Student: The target is restriction endonuclease subunit S from Trueperella pyogenes, possibly just one domain: MESFVYSMDKSTRGSRVSTSQVVSYIESDVFTKSRKAFPGDVIIADTSENDADLAKAVAWLGEGPIAVSNHTLIAHTSLDPSYLSYFLRSSLFQRQKQKYISGTKVRTISADGLGKVRIPVPPLEVQREIVRILDGFTKLEAVCLLPRPVADIHP

The starting binder is an 89-residue minibinder: MKLSKEEQQKLFYSFLKDLIKSNLSDDENYEYTEEENKAIDEIIEKYKEKFEGFEASLEQKDELINLHFKDSDLTIEEYLEVLKKFEKQ

Structure prediction before any mutation:
């Protein structure tokens, strides 16, 4: 039985909204004691040195449970998980997020705070179409359609 | 309170534009040029036919969809049940 680990610190820098691949492996006895995300869960960074990266998220779309780091929250959602992950980067979320942030040097956001966030809920097919549109912006086609490339795509 | 159909459409496309802009740049303070905004509007215009009839369903409800957060501190039995689910695929 394979043991999988996902770390938020490195993956959130790549602007990755979802993944089906883990970043490392751990011993099975460590995995047994670890917190786990299941397919369709959204893994959310609950601590950061800056407010902009706080609550950035990655949808787990892979197979089987994975272990997650201690600096995460796990959202079990009936929304499209990629839709939720994209929303958590939006200005509509950023405005709501501010009142739930605490701490001084290391900033944190609680599960209770995130549970009070309001999110638009269109039909699931619309959520998936929104995700398809947004996924398209991370491809070379987005570079061709926009006058300026996103800095994270190329130098 | 209920929004008119026109208000729901405006809200839907404003929300979609916000999602696109927020996910094109990692900088929350990035100011899009007129040319960039026009390009985004043209992309949204291209997709309007796909969203016709659905954009009126976008709501912010008083029963806000709260995120459910869980600690996955599984017992051995729960872990085995998870494995059974993936084996039946």
């Amino acid at each position: 039985m394979e043991s999988f680990v996902y770390s938020m610190d490195k993956s959130t820098r790549g602007s990755r909204v979802s993944t089906s691949q883990v970043v490392s492996y751990i011993e099975s006895d460590v995995f047994t004691k670890s917190r786990k995300a299941f397919p369709g869960d959204v893994i959310i960074a609950d601590t950061s040195e800056n407010d902009a990266d706080l609550a950035k998220a990655v949808a787990w779309l892979g197979e089987g449970p994975i272990a997650v780091s201690n600096h995460t929250l796990i959202a079990h959602t009936s929304l499209d998980p990629s839709y939720l992950s994209y929303f958590l980067r939006s200005s509509l979320f950023q405005r709501q997020k501010q009142k739930y942030i605490s701490g001084t040097k290391v900033r944190t956001i609680s599960a209770d705070g995130l549970g009070k966030v309001r999110i638009p809920v269109p039909p699931l097919e619309v959520q998936r179409e929104i995700v398809r549109i947004l996924d398209g912006f991370t491809k070379l086609e987005a570079v061709c359609l926009l006058p300026r490339p996103v800095a994270d795509i190329h130098p | 309170m209920k929004l008119s159909k026109e208000e729901q459409q405006k809200l839907f496309y404003s929300f979609l534009k916000d999602l696109i802009k927020s996910n094109l740049s990692d900088d929350e303070n990035y100011e899009y040029t007129e040319e960039e905004n026009k390009a985004i509007d043209e992309i949204i215009e291209k997709y309007k036919e796909k969203f016709e009839g659905f954009e009126a369903s976008l709501e912010q409800k008083d029963e806000l969809i709260n995120l459910h957060f869980k600690d996955s501190d599984l017992t051995i039995e729960e872990y085995l049940e998870v494995l059974k689910k993936f084996e039946k695929q």

Where do they meet?

Tutor: The binder's first two helices lie against a largely hydrophobic target surface that includes Phe87, Pro120, Val126, Ile130, Ile133 and Phe137. All structures and outcomes here are computed, with nothing measured. Each step is compared with the baseline, the best design so far.

Student: What does swapping the binder's glutamate 36 to methionine do?

Tutor: It comes out about even by the score. In helix 2, Glu36 rests on target Pro147, whereas Met36 finds Phe137. The pose shifts and binder Lys50 loses its salt bridge to target Glu129, so gains and losses may cancel. The baseline stays.

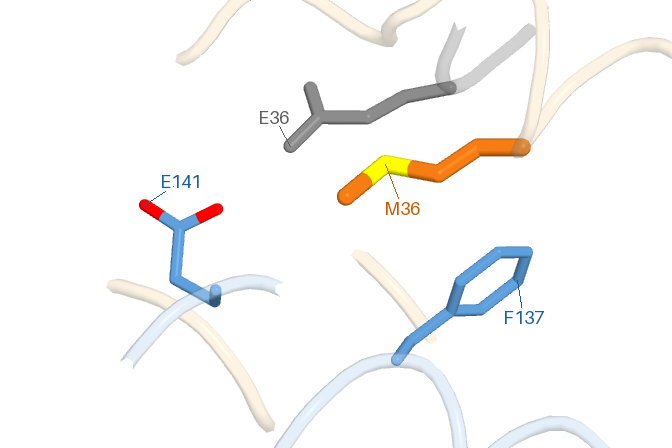
Glutamate 36 to methionine near target Phe137 and Glu141, with the old side chain gray, the new one orange and target residues blue. Dashes in these pictures mark polar contacts in a single prediction; only those that persist from model to model count as bonds in the text.

Student: And asparagine 23 to glycine, with histidine 68 to tyrosine?

Tutor: That pair is far inferior by the score and is dropped. Asn23, in helix 1, lies against target Tyr86 and Arg89, while His68, in helix 3, grazes Ala75 and His76. The variant cannot be placed reliably. Glycine removes a side chain and can weaken a helix, but either swap could be responsible.

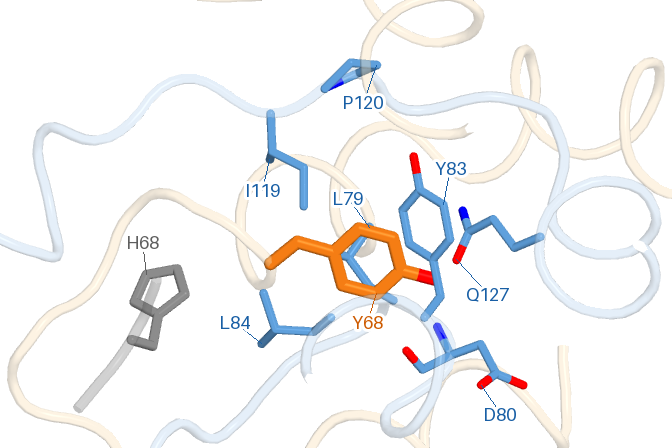
Histidine 68 to tyrosine, with target Tyr83, Leu84, Ile119 and Pro120.

Student: How about aspartate 26 to asparagine and lysine 70 to tyrosine?

Tutor: By the score it is inferior, so neither stays. Loop residue 26 loses its hydrogen bond to target Ser15. In helix 3, Tyr70 keeps the contacts with target Ile74 and His76 but cannot replace lysine's salt bridge to Asp41. Either polar loss might matter.

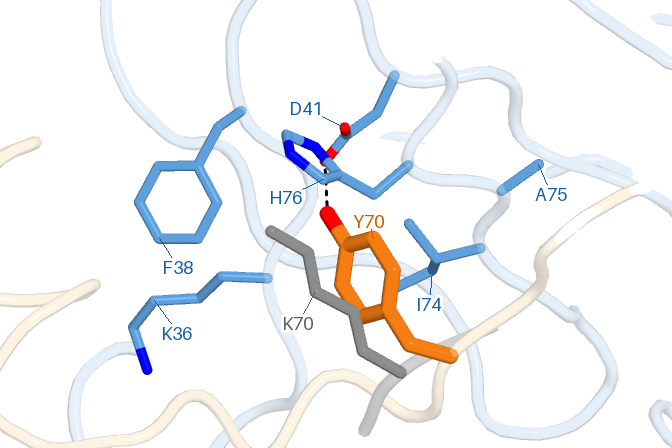
Lysine 70 to tyrosine, with target Asp41, Ile74 and His76.

Student: Glutamate 59 to glycine, plus lysine 61 to phenylalanine?

Tutor: The score is essentially unchanged, and so is the baseline. Neither original loop residue holds a steady contact. In a shifted pose, Gly59 makes a backbone hydrogen bond with target Ile119, and Phe61 nestles among Leu84, Phe87, Leu114 and Val117. Added contacts need not improve a design.

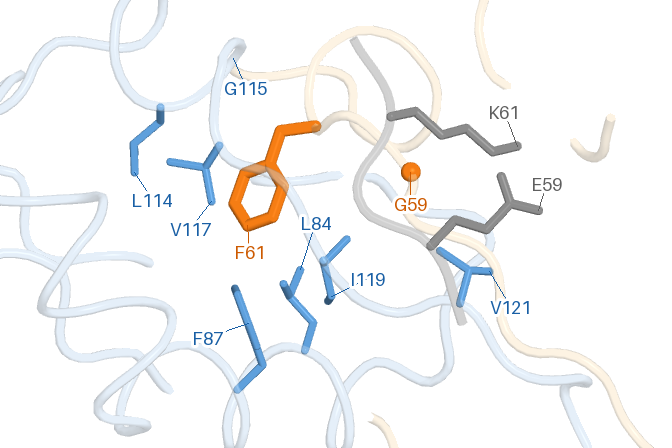
Lysine 61 to phenylalanine and glutamate 59 to glycine, with target Phe87, Val117 and Ile119.

Student: What about aspartate 62 to glutamate and isoleucine 65 to valine?

Tutor: The two designs are level by the score, so the baseline holds. These helix 3 swaps give up Asp62's slight touch on target Arg118 and Ile65's contact with Val121, which apparently contribute little.

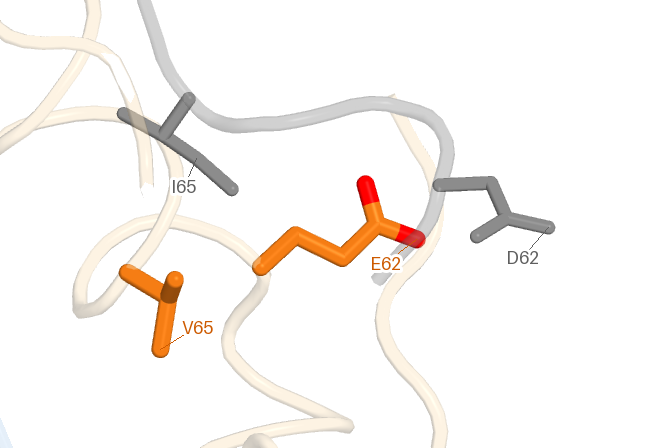
Isoleucine 65 to valine and aspartate 62 to glutamate, with no target residue near enough to draw.

Student: Suppose glutamate 55 goes to leucine and histidine 68 to tyrosine.

Tutor: This is superior by the score and becomes the baseline. Position 55, in helix 2, has no steady contact either way. As the pose shifts, Tyr68 settles on target Val121 and Pro122, and binder Phe69 reaches Pro120. Aromatic rings suit proline's nonpolar face, though Leu55 may share the credit. Suspicion for the earlier setback now leans toward Gly23.

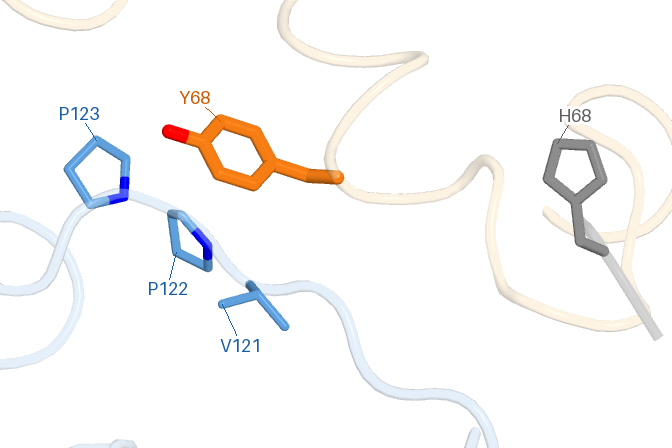
Histidine 68 to tyrosine, with target Val121, Pro122 and Pro123.

Student: Next, phenylalanine 15 to glutamate with valine 82 to tyrosine?

Tutor: The result is far inferior by the score and is discarded. Phe15, in helix 1, sits among target Tyr83, Phe87 and Pro120; Glu15 meets only Leu92, in a different pose. Position 82, in helix 4, has no steady partner before or after. A charge in that hydrophobic patch is the likelier cause.

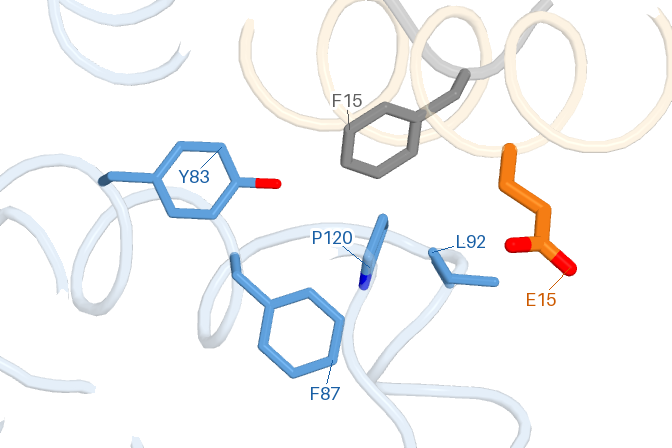
Phenylalanine 15 to glutamate, with target Tyr83, Phe87, Leu92 and Pro120.

Student: Glutamate 36 to aspartate, and phenylalanine 51 to isoleucine?

Tutor: By the score, far inferior, so the baseline stands. In helix 2, Phe51 spans target Val126, Glu129, Ile130 and Ile133, but Ile51 reaches only Ile133. Position 36 goes from no steady contact in this baseline to brushing target Leu146. Losing the broad ring probably matters more.

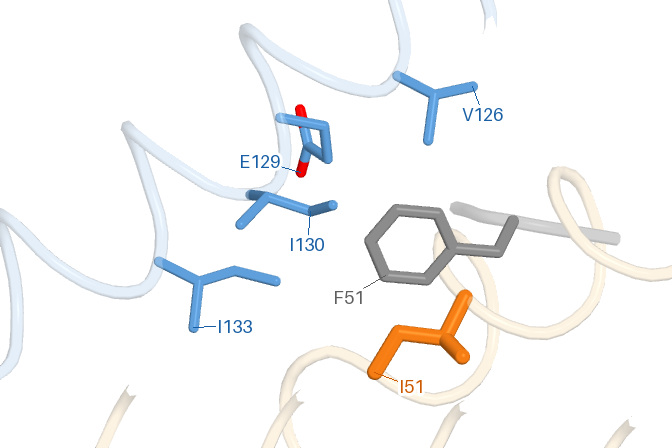
Phenylalanine 51 to isoleucine, with target Val126, Glu129, Ile130 and Ile133.

Student: What happens with phenylalanine 15 to leucine alone?

Tutor: It is far inferior by the score and is not kept. Leu15 holds none of the ring's contacts with target Tyr83, Phe87 and Pro120, and binder Phe12 and Phe51 slip off target Val126. Hydrophobicity alone seems insufficient here; the ring's size and shape appear to count.

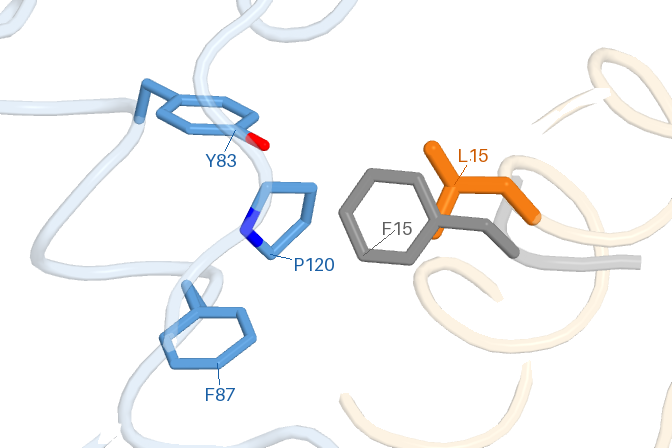
Phenylalanine 15 to leucine, with target Tyr83, Phe87 and Pro120.

Student: And aspartate 73 to serine?

Tutor: The score marks it inferior, so Asp73 remains. Neither residue at this loop position steadily touches the target. Binder Phe54 slides from target Pro123 toward Glu125 and Glu129, but the contacts don't explain why.

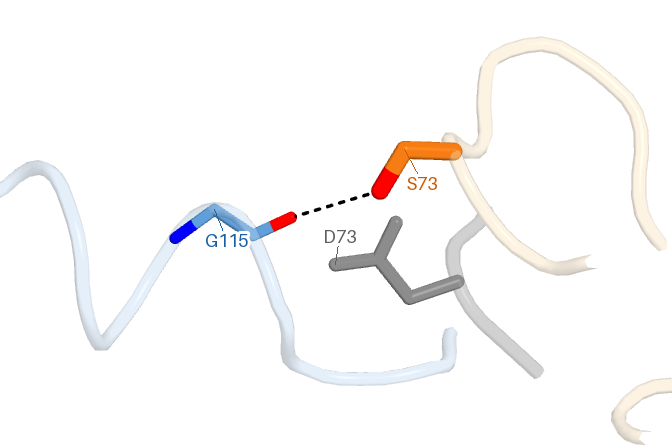
Aspartate 73 to serine, with target Gly115.

Student: Serine 72 to threonine together with aspartate 73 to leucine?

Tutor: Inferior by the score as well, and set aside. Both positions gain partners: Thr72, ending helix 3, meets target Pro120, and Leu73 meets Arg118 and Ile119. Binder Phe69 loses Pro120, however. Since both replacements of Asp73 accompany a decline, it may help shape the binder's loop.

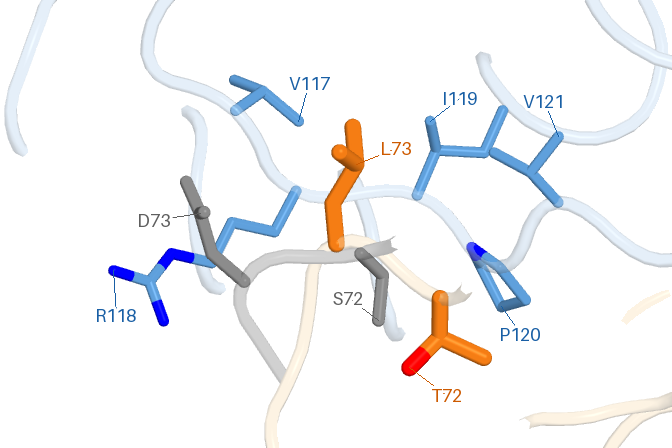
Aspartate 73 to leucine and serine 72 to threonine, with target Arg118, Ile119 and Pro120.

Student: How does tyrosine 47 to arginine fare?

Tutor: Superior by the score, it becomes the baseline. This helix 2 position lies on target Ile133 either way, and binder Ile20 now joins it there, while Lys50's salt bridge goes. Arginine's long stem can cover isoleucine, and its charge may suit the nearby target glutamates, though it shows no salt bridge.

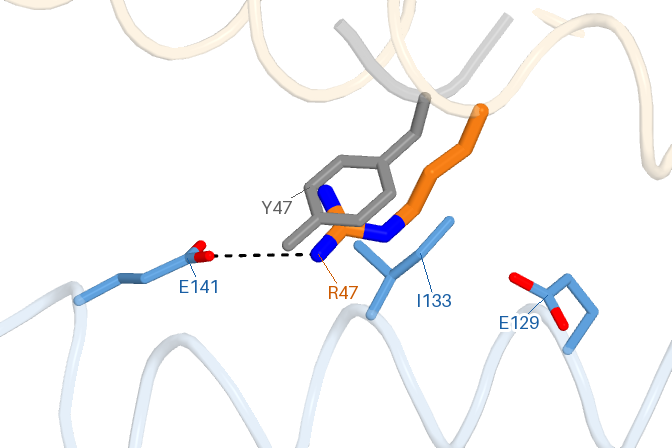
Tyrosine 47 to arginine, with target Glu129, Ile133 and Glu141.

Student: Glutamine 9 to methionine, with leucine 58 to asparagine?

Tutor: That is inferior by the score, and we keep the baseline. Neither position 9, in helix 1, nor loop position 58 steadily contacts the target, before or after. Binder Lys50 regains its salt bridge to target Glu129, so the contacts offer no clear explanation.

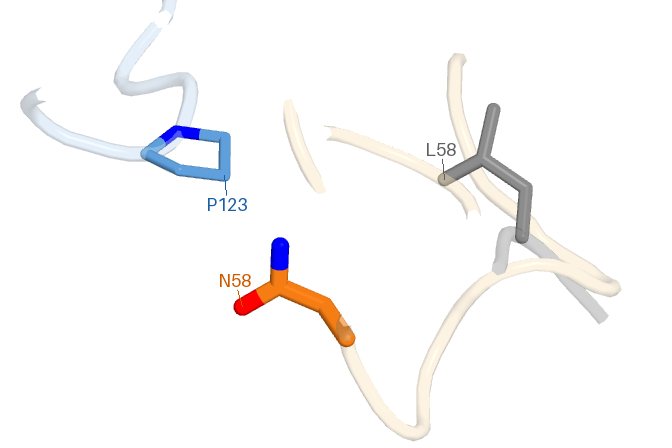
Leucine 58 to asparagine, with target Pro123.

Student: What about leucine 58 to asparagine by itself?

Tutor: Again inferior by the score, and again dropped, so this swap suffices for a decline. Position 58 still has no steady partner, but binder Phe54 trades target Pro123 for Glu125. Leucine may support the binder's local structure.

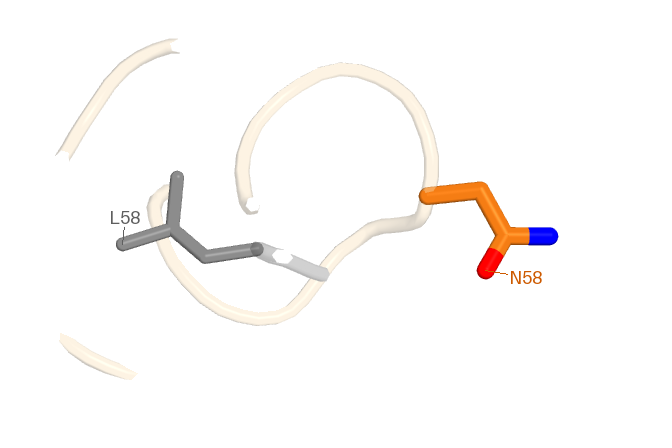
Leucine 58 to asparagine, with no target residue within drawing range.

Student: Leucine 24 to tyrosine and phenylalanine 54 to histidine?

Tutor: By the score this pair is far inferior, leaving the baseline in place. Tyr24, in helix 1, keeps target Phe137 and adds Leu146. In helix 2, Phe54 covers target Pro122, Pro123 and Val126, whereas the more polar His54 leaves both prolines for Glu125 while keeping Val126. That loss is a plausible cause, but it isn't isolated.

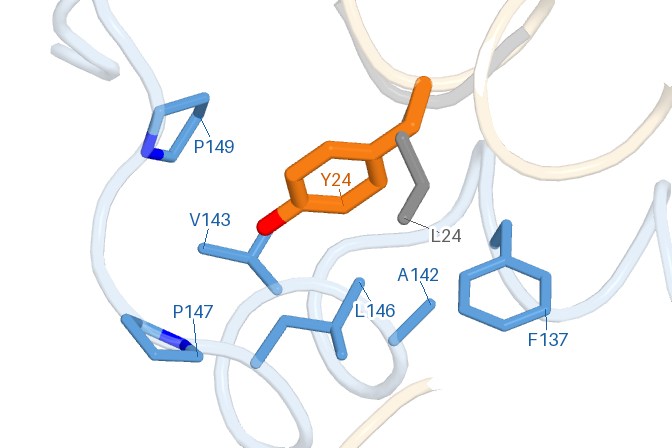
Leucine 24 to tyrosine, with target Phe137, Leu146 and Pro147.

Student: And lysine 61 to phenylalanine, with isoleucine 76 to glutamate?

Tutor: It ranks superior by the score, and both swaps enter the baseline. Lys61 has no steady partner, while Phe61 lies across target Pro120, Val121 and Pro122. Binder Leu19 and Leu67 also gain target Phe87. Position 76, in helix 4, stays off the interface but could contribute. Phe61 earlier sat elsewhere with no benefit, so its value seems to depend on context.

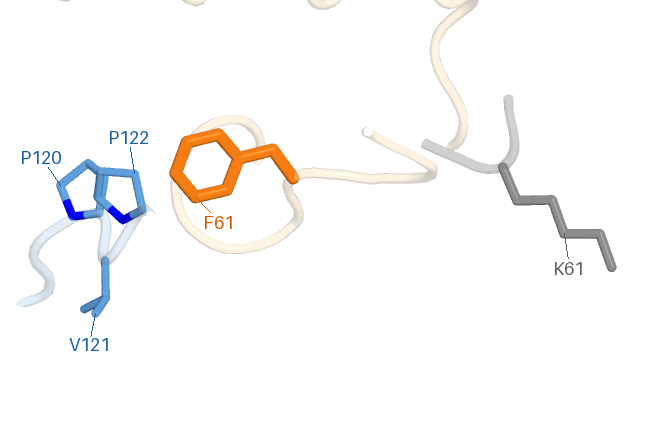
Lysine 61 to phenylalanine, with target Pro120, Val121 and Pro122.

Student: Which design is best overall?

Tutor: That one, far superior to the start by the score and with a confidently predicted interface. It carries Arg47, Leu55, Phe61, Tyr68 and Glu76: MKLSKEEQQKLFYSFLKDLIKSNLSDDENYEYTEEENKAIDEIIEKRKEKFEGFLASLEQFDELINLYFKDSDLTEEEYLEVLKKFEKQ

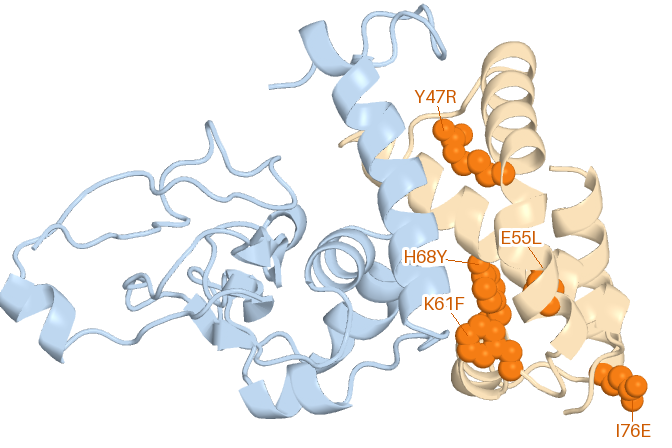
The final complex, with the target pale blue, the binder pale orange and changed side chains as orange spheres.

Student: So what does this target want from a binder?

Tutor: The predictions favor broad hydrophobic coverage. Binder Phe15 sits against target Tyr83, Phe87 and Pro120, with the clearest evidence for needing a ring. Phe51 covers the target's Val126 to Ile133 stretch, supported by binder Phe12, Leu16, Leu19 and Ile20. Phe54 and Phe61 cover the target's proline-rich loop, and Tyr68 ends up on target Leu92.

At the edges, they favor arginine over tyrosine at binder position 47 and retain Ser22 and Asn23, which hydrogen-bond to the target's backbone. They disfavor leucine at 15 and asparagine at 58, and caution against replacing Asp73. On evidence from paired swaps, also avoid a charge at 15, glycine at 23, and smaller or more polar residues at 51 and 54.